Q: The target is the type III pantothenate kinase from Ferrovum, with this sequence: MWLYLDLGNSQLKWGLRQGGLWIQRGRLPLTHLDQLPMEWHTFPPLHAAHGVSVAHPDLRAQVESACQDLGLSPCWHSSKLSEGGVRNGYDHPAQLGPDRWMALQGAWHLQHQAALVVMAGTATTLDSLDEKGNFLGGMILPGLTLMRHSLHQGTAHLPAIEQEGTHTLQARSTQDAIQSGAWAATLGALKLARDALSQKGSRVPVFLGGGHHAELSPYLEGPLHVYPELVLEGLALLLEERSGANLTQ

The starting minibinder has this one: SEEEAAKKKAGDLFMKMFKDVKRKGDKDGMRNLMLMYYENMDDMDFTDEERDEALAAFAELFR

A: Every structure and binding effect here is inferred by computation, not observed in an experiment.

Q: The first variant makes two edits in the binder's second helix, N40->Q and M41->I. N40 hydrogen-bonds to the backbone of target S10 and touches T31, while M41 rests against target H149 and A156. What happens?

A: The modelled interface deteriorates sharply, with no reliable placement of the binder. Glutamine may be too long for that backbone bond, but the effects of the two edits cannot be separated.

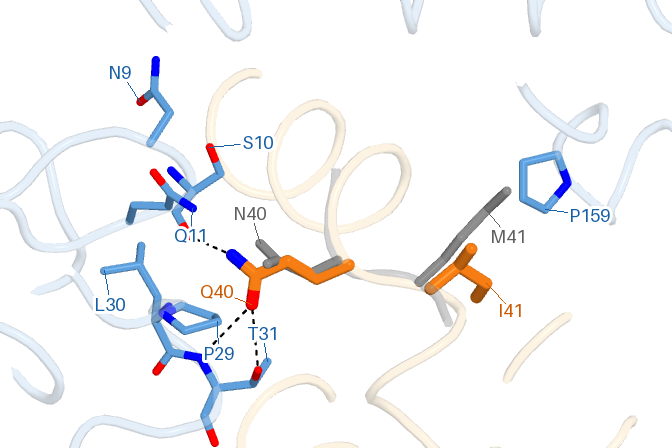
N40->Q and M41->I near target S10, T31 and P159, with old side chains gray, new ones orange and target residues blue. These views use one predicted model apiece and draw its polar contacts as dashes; the description keeps to bonds found in a majority of the models.

Q: What about M41->Y alone, replacing that methionine beside target H149 and A156?

A: This is expected to be a stronger binder, and it becomes the baseline. Y41 lies against target H157, while binder N40 adds contact with target S10 and binder D43 gains a hydrogen bond to target T31. The broad ring may reach the target's surface better and help settle the helix.

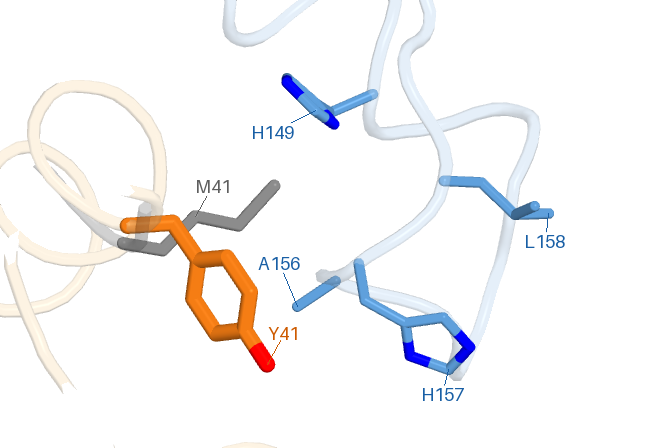
M41->Y with target H149, A156, H157 and L158.

Q: Next come A10->D and Y37->I. In the first helix, A10 sits against target T31; in the second, Y37 only grazes target A156.

A: The modelled interface deteriorates severely, leaving no dependable bound arrangement. Pressing a charge into alanine's small space could be costly, though the isoleucine may also be responsible.

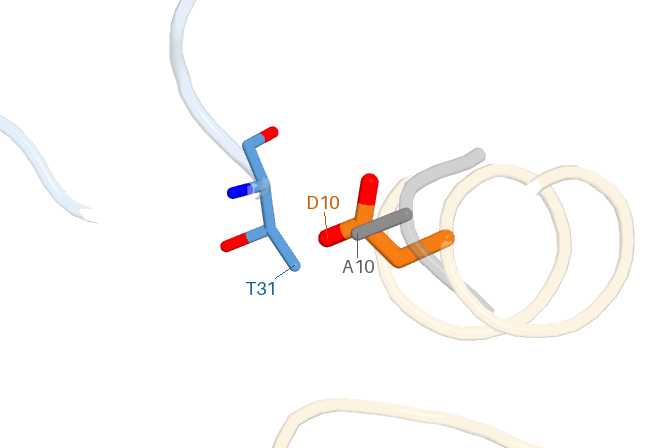
A10->D beside target T31.

Q: How does Y41->L fare, given the tyrosine's contact with target H157?

A: A weaker binder is expected. Leucine finds no consistent partner, and binder N40 loses some contact with target S10. Hydrophobicity alone seems insufficient here, since leucine lacks the reach of tyrosine.

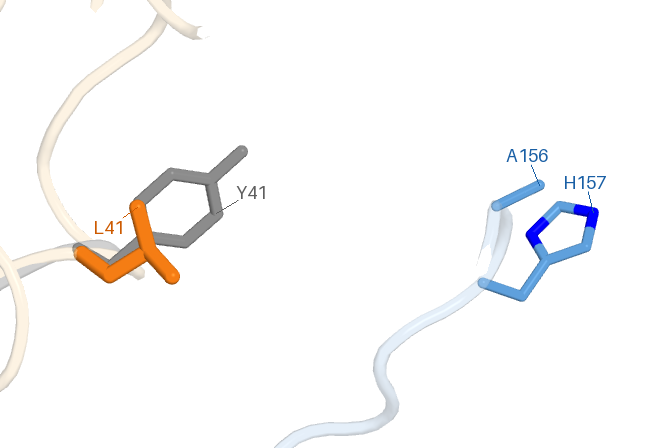
Y41->L near target A156 and H157.

Q: Take K16->H with N32->R. K16 forms a salt bridge with target D58, and N32 touches target N9 and hydrogen-bonds to the backbone of V54.

A: The modelled interface improves, so both edits join Y41 in the baseline. H16 hydrogen-bonds to target D58, while R32 hydrogen-bonds to target N9 and lies along V54. Arginine's long stem and polar tip plausibly suit that mixed surface, but neither edit can be credited alone.

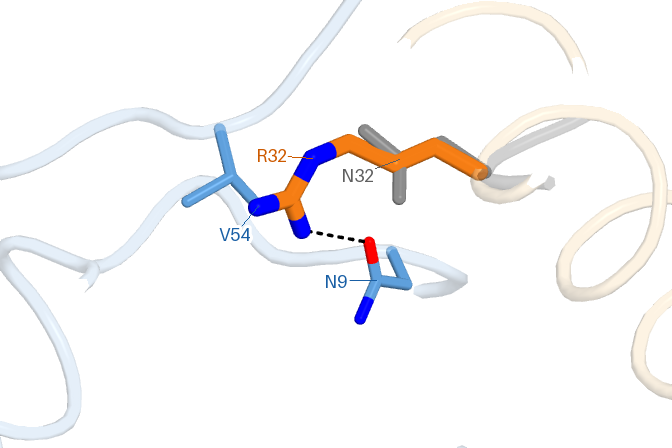
N32->R with target N9 and V54.

Q: What follows from M36->W and N40->S? M36 touches target L30, and N40 contacts target S10 and T31, including the bond to the S10 backbone.

A: The variant is expected to be a much weaker binder. W36 spreads across target S10, L30, T31 and L59, but S40 only brushes S10, and binder M17, L35 and D43 each lose an interaction. The bulky ring may displace its neighbours, or serine may be too short to hold the backbone.

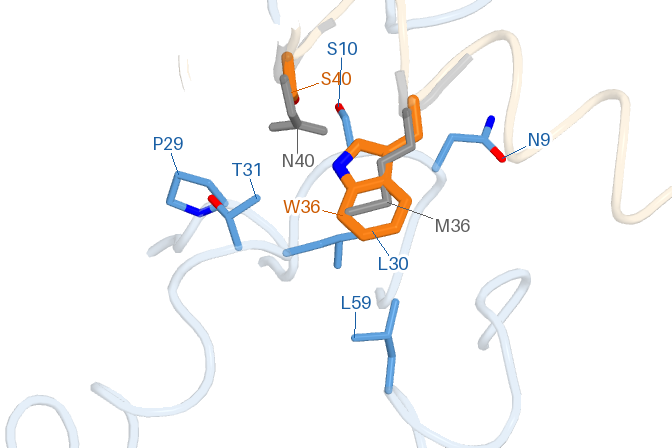
M36->W and N40->S among target S10, L30, T31 and L59.

Q: Consider R32->H with L35->N. R32 engages target N9 and V54, and L35 nestles against target N9 and T122.

A: There is a large deterioration in the modelled interface, and the binder's position becomes uncertain. Shortening the arginine and making a nonpolar contact polar could each contribute.

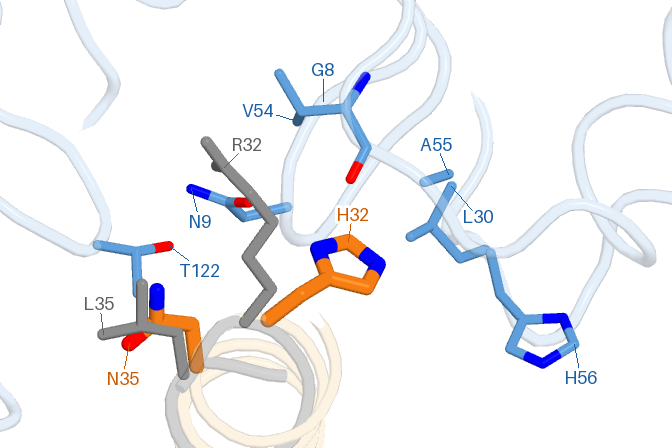
R32->H and L35->N around target N9, V54 and T122.

Q: And R32->L by itself, where arginine bonds to target N9 and touches V54?

A: A far weaker binder is expected, with no convincing bound structure. Both asparagine and arginine make a hydrogen bond from this position. Leucine's side chain cannot, which may leave polar target groups covered but unpartnered.

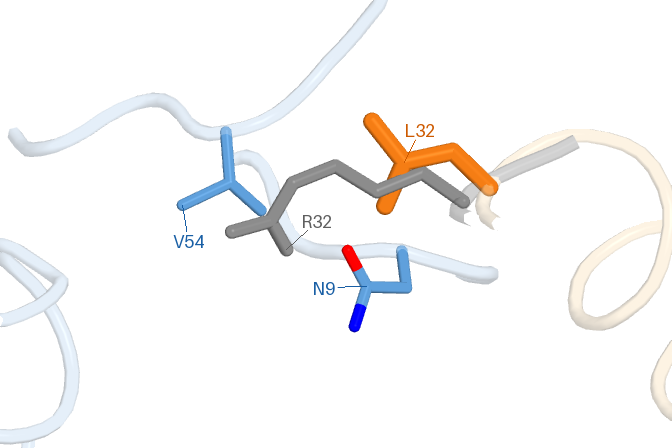
R32->L beside target N9 and V54.

Q: Suppose the edits are H16->E and L35->D. H16 hydrogen-bonds to target D58, and L35 contacts target N9 and T122.

A: The modelled interface deteriorates drastically, and no trustworthy placement emerges. Glutamate could be repelled by target D58, while aspartate would put a charge where leucine fitted. Either might be enough.

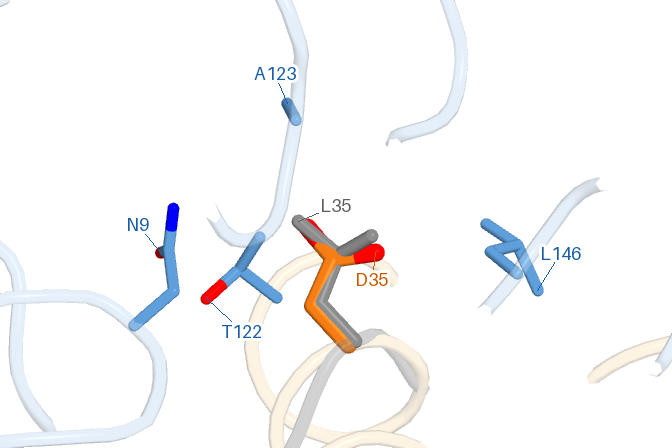
L35->D, with the variant overlaid on the earlier design's pose, near target N9, T122, A123 and L146.

Q: What does N40->I do? The asparagine bonds to the backbone of target S10 and touches both S10 and T31.

A: Predicted binding is much weaker. I40 retains only target T31, and binder M17 loses contact with target D58. This single edit suggests that the backbone hydrogen bond is an important anchor, one that a hydrocarbon side chain cannot supply.

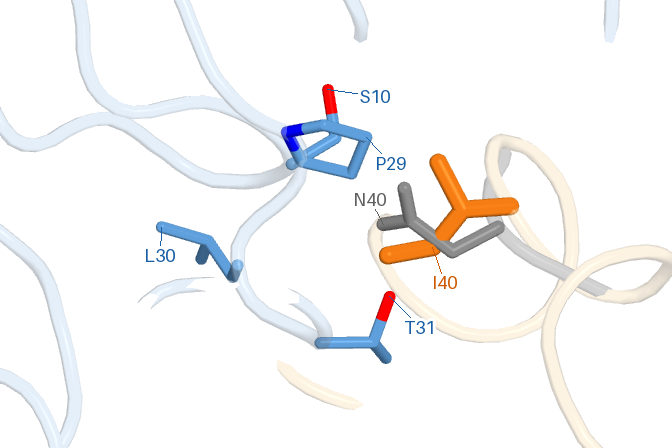
N40->I with target S10, P29, L30 and T31.

Q: In the first helix, L13 makes only faint contact with target L59 and Q62. How does L13->F turn out?

A: The modelled interface deteriorates. F13 does make fuller contact with target D58, L59 and Q62, so lost interactions do not explain the result. The ring may simply fit this partly polar patch poorly.

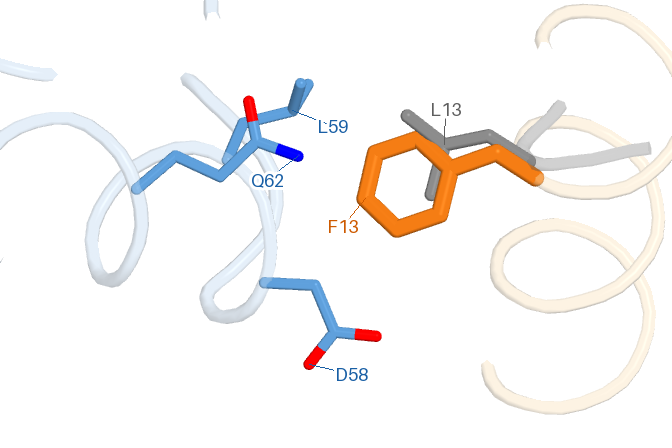
L13->F near target D58, L59 and Q62.

Q: In the second helix, M34 just skims target L146. What about M34->F?

A: The modelled interface is essentially unchanged, and the baseline keeps methionine. F34 rests against target L146, and binder R51 picks up a hydrogen bond to target H157, yet these bring no clear benefit. The position seems to tolerate either hydrophobic residue.

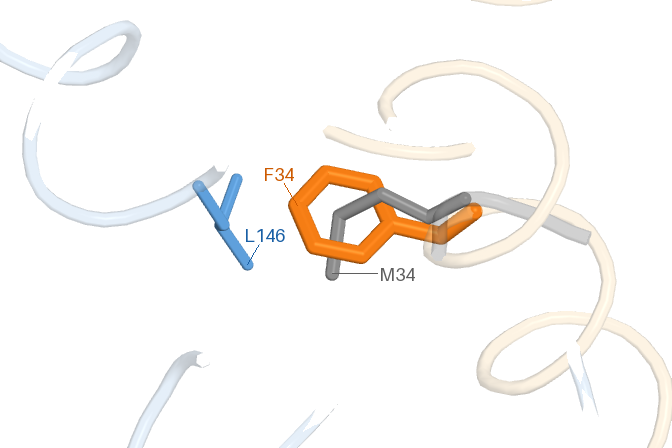
M34->F beside target L146.

Q: D43->E keeps the charge and adds a carbon. The aspartate hydrogen-bonds to target T31 and touches T31 and H32.

A: This variant is expected to be a weaker binder. E43 still touches both residues, but the hydrogen bond is gone, and binder N40 loses contact with target T31. The extra length probably carries the carboxylate past its partner.

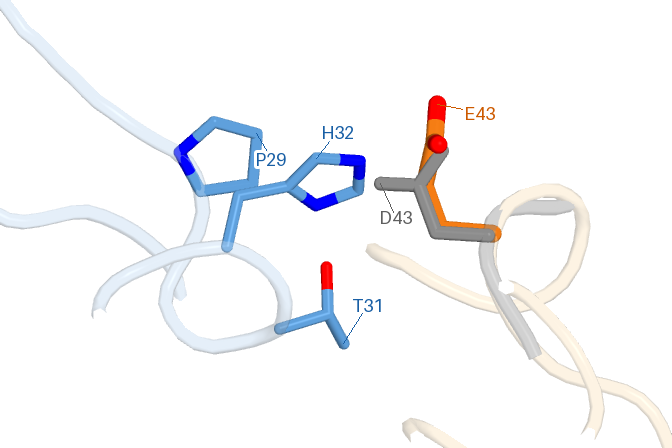
D43->E with target P29, T31 and H32.

Q: What about L13->P with R51->A? L13 lightly touches target L59 and Q62, and R51, in the third helix, has no consistent target contact in the baseline.

A: The modelled interface deteriorates greatly, with no credible bound arrangement. Proline lacks a backbone NH and could distort the first helix, although a cost from removing the arginine cannot be excluded.

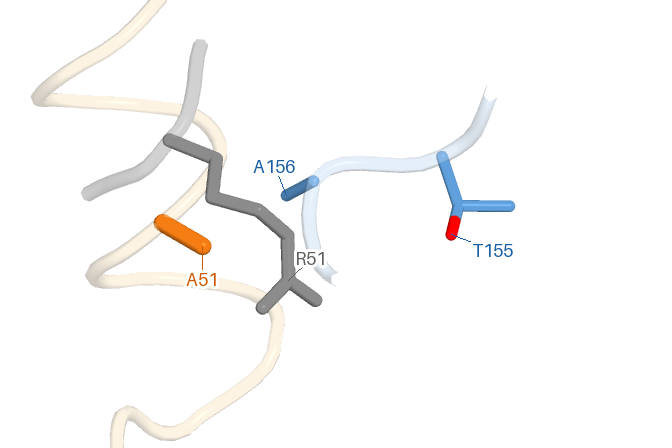
R51->A near target T155 and A156.

Q: D20 hydrogen-bonds to target H56. What comes of D20->G?

A: The expectation is a weaker binder. Glycine makes no lasting target contact, and a new one between binder L55 and target T155 does not compensate. The missing hydrogen bond likely matters, and glycine may also loosen the helix.

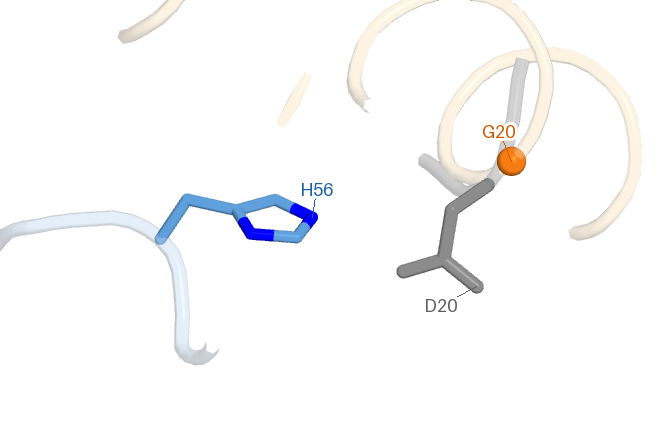
D20->G beside target H56.

Q: Now R32->H is paired with Y38->K. R32 bonds to target N9 and touches V54, while Y38 lies against target L146 and H149.

A: The modelled interface deteriorates markedly. H32 keeps both of arginine's interactions, and binder Y41 touches target H157. K38, however, contacts target L146 and L158 without reaching H149, and binder E39 loses its hydrogen bond to target T145. That points toward the loss of the aromatic ring, though histidine is not cleared.

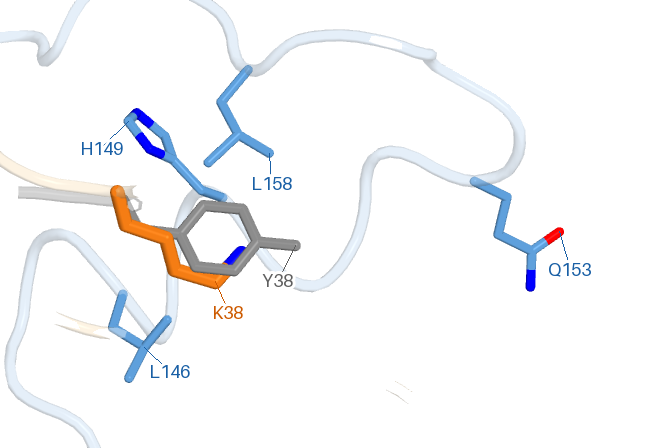
Y38->K with target L146, H149, Q153 and L158.

Q: How about L35->M with D43->A? L35 touches target N9 and T122, and D43 contacts target T31 and H32, hydrogen-bonding to T31.

A: A much weaker binder is expected. M35 extends to target A123, and binder Y38 and R51 gain contacts with target L158 and A156, respectively. But A43 hardly reaches target T31 or H32, and binder N40 loses some contact with target S10. Losing the T31 bond would fit the glutamate result, though methionine may contribute too.

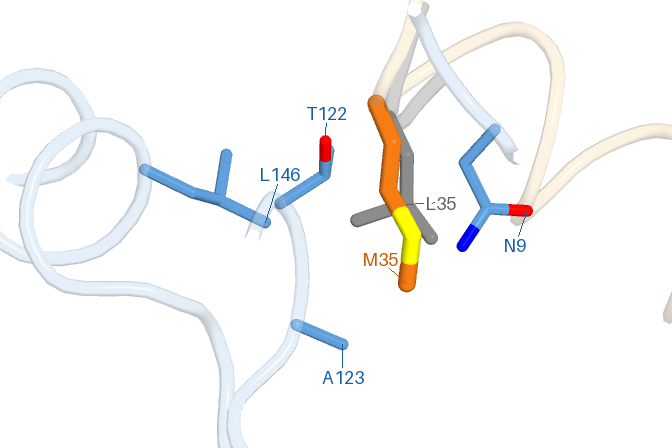
L35->M among target N9, T122, A123 and L146.

Q: Which design comes out best overall?

A: The baseline carrying M41->Y, K16->H and N32->R. It is expected to be a far stronger binder than the start, and its interface is modelled with confidence. Its sequence is: SEEEAAKKKAGDLFMHMFKDVKRKGDKDGMRRLMLMYYENYDDMDFTDEERDEALAAFAELFR

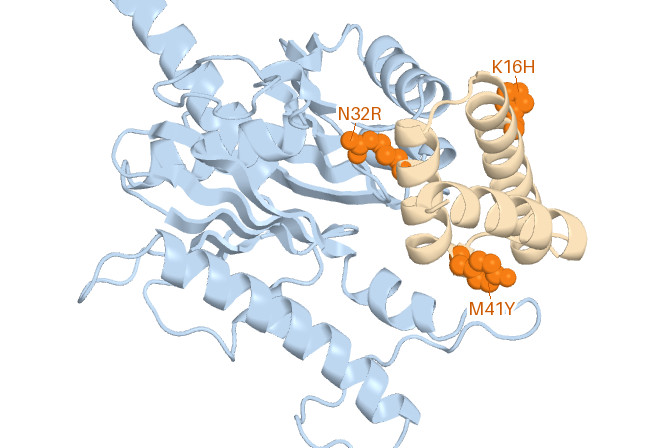
The whole final complex, with the target pale blue, the binder pale orange and side chains that differ from the start as orange spheres.

Q: What does this target want from a binder?

A: The predictions favor a second helix with precisely sized polar side chains. Binder N40 bonds to the backbone of target S10, and binder D43 bonds to target T31, where aspartate does better than glutamate. Binder position 32 suits a hydrogen-bonding residue, with arginine facing target N9 in the best design. Binder E39 bonds to target T145, though it is never varied.

Around these, the predictions favor an aromatic ring at binder position 41, where tyrosine touches target H157 or, in the final model, L158. Binder L35 against target N9 and T122, M36 against L30, and Y38 against L146 and H149 look worth keeping, although the evidence comes only from paired edits.

On the binder's first helix, the favored design pairs K9 with target D34, the small A10 with target T31, H16 with target D58, and D20 with target H56, while M17 covers target H56, D58 and L59.

The predictions argue against nonpolar replacements at binder positions 32 and 40, and against glycine at 20. Less directly, they discourage helical proline and new acids at 10, 16 or 35. Added bulk is no shortcut either: phenylalanine at 13 or 34 makes more contact without improving the modelled interface.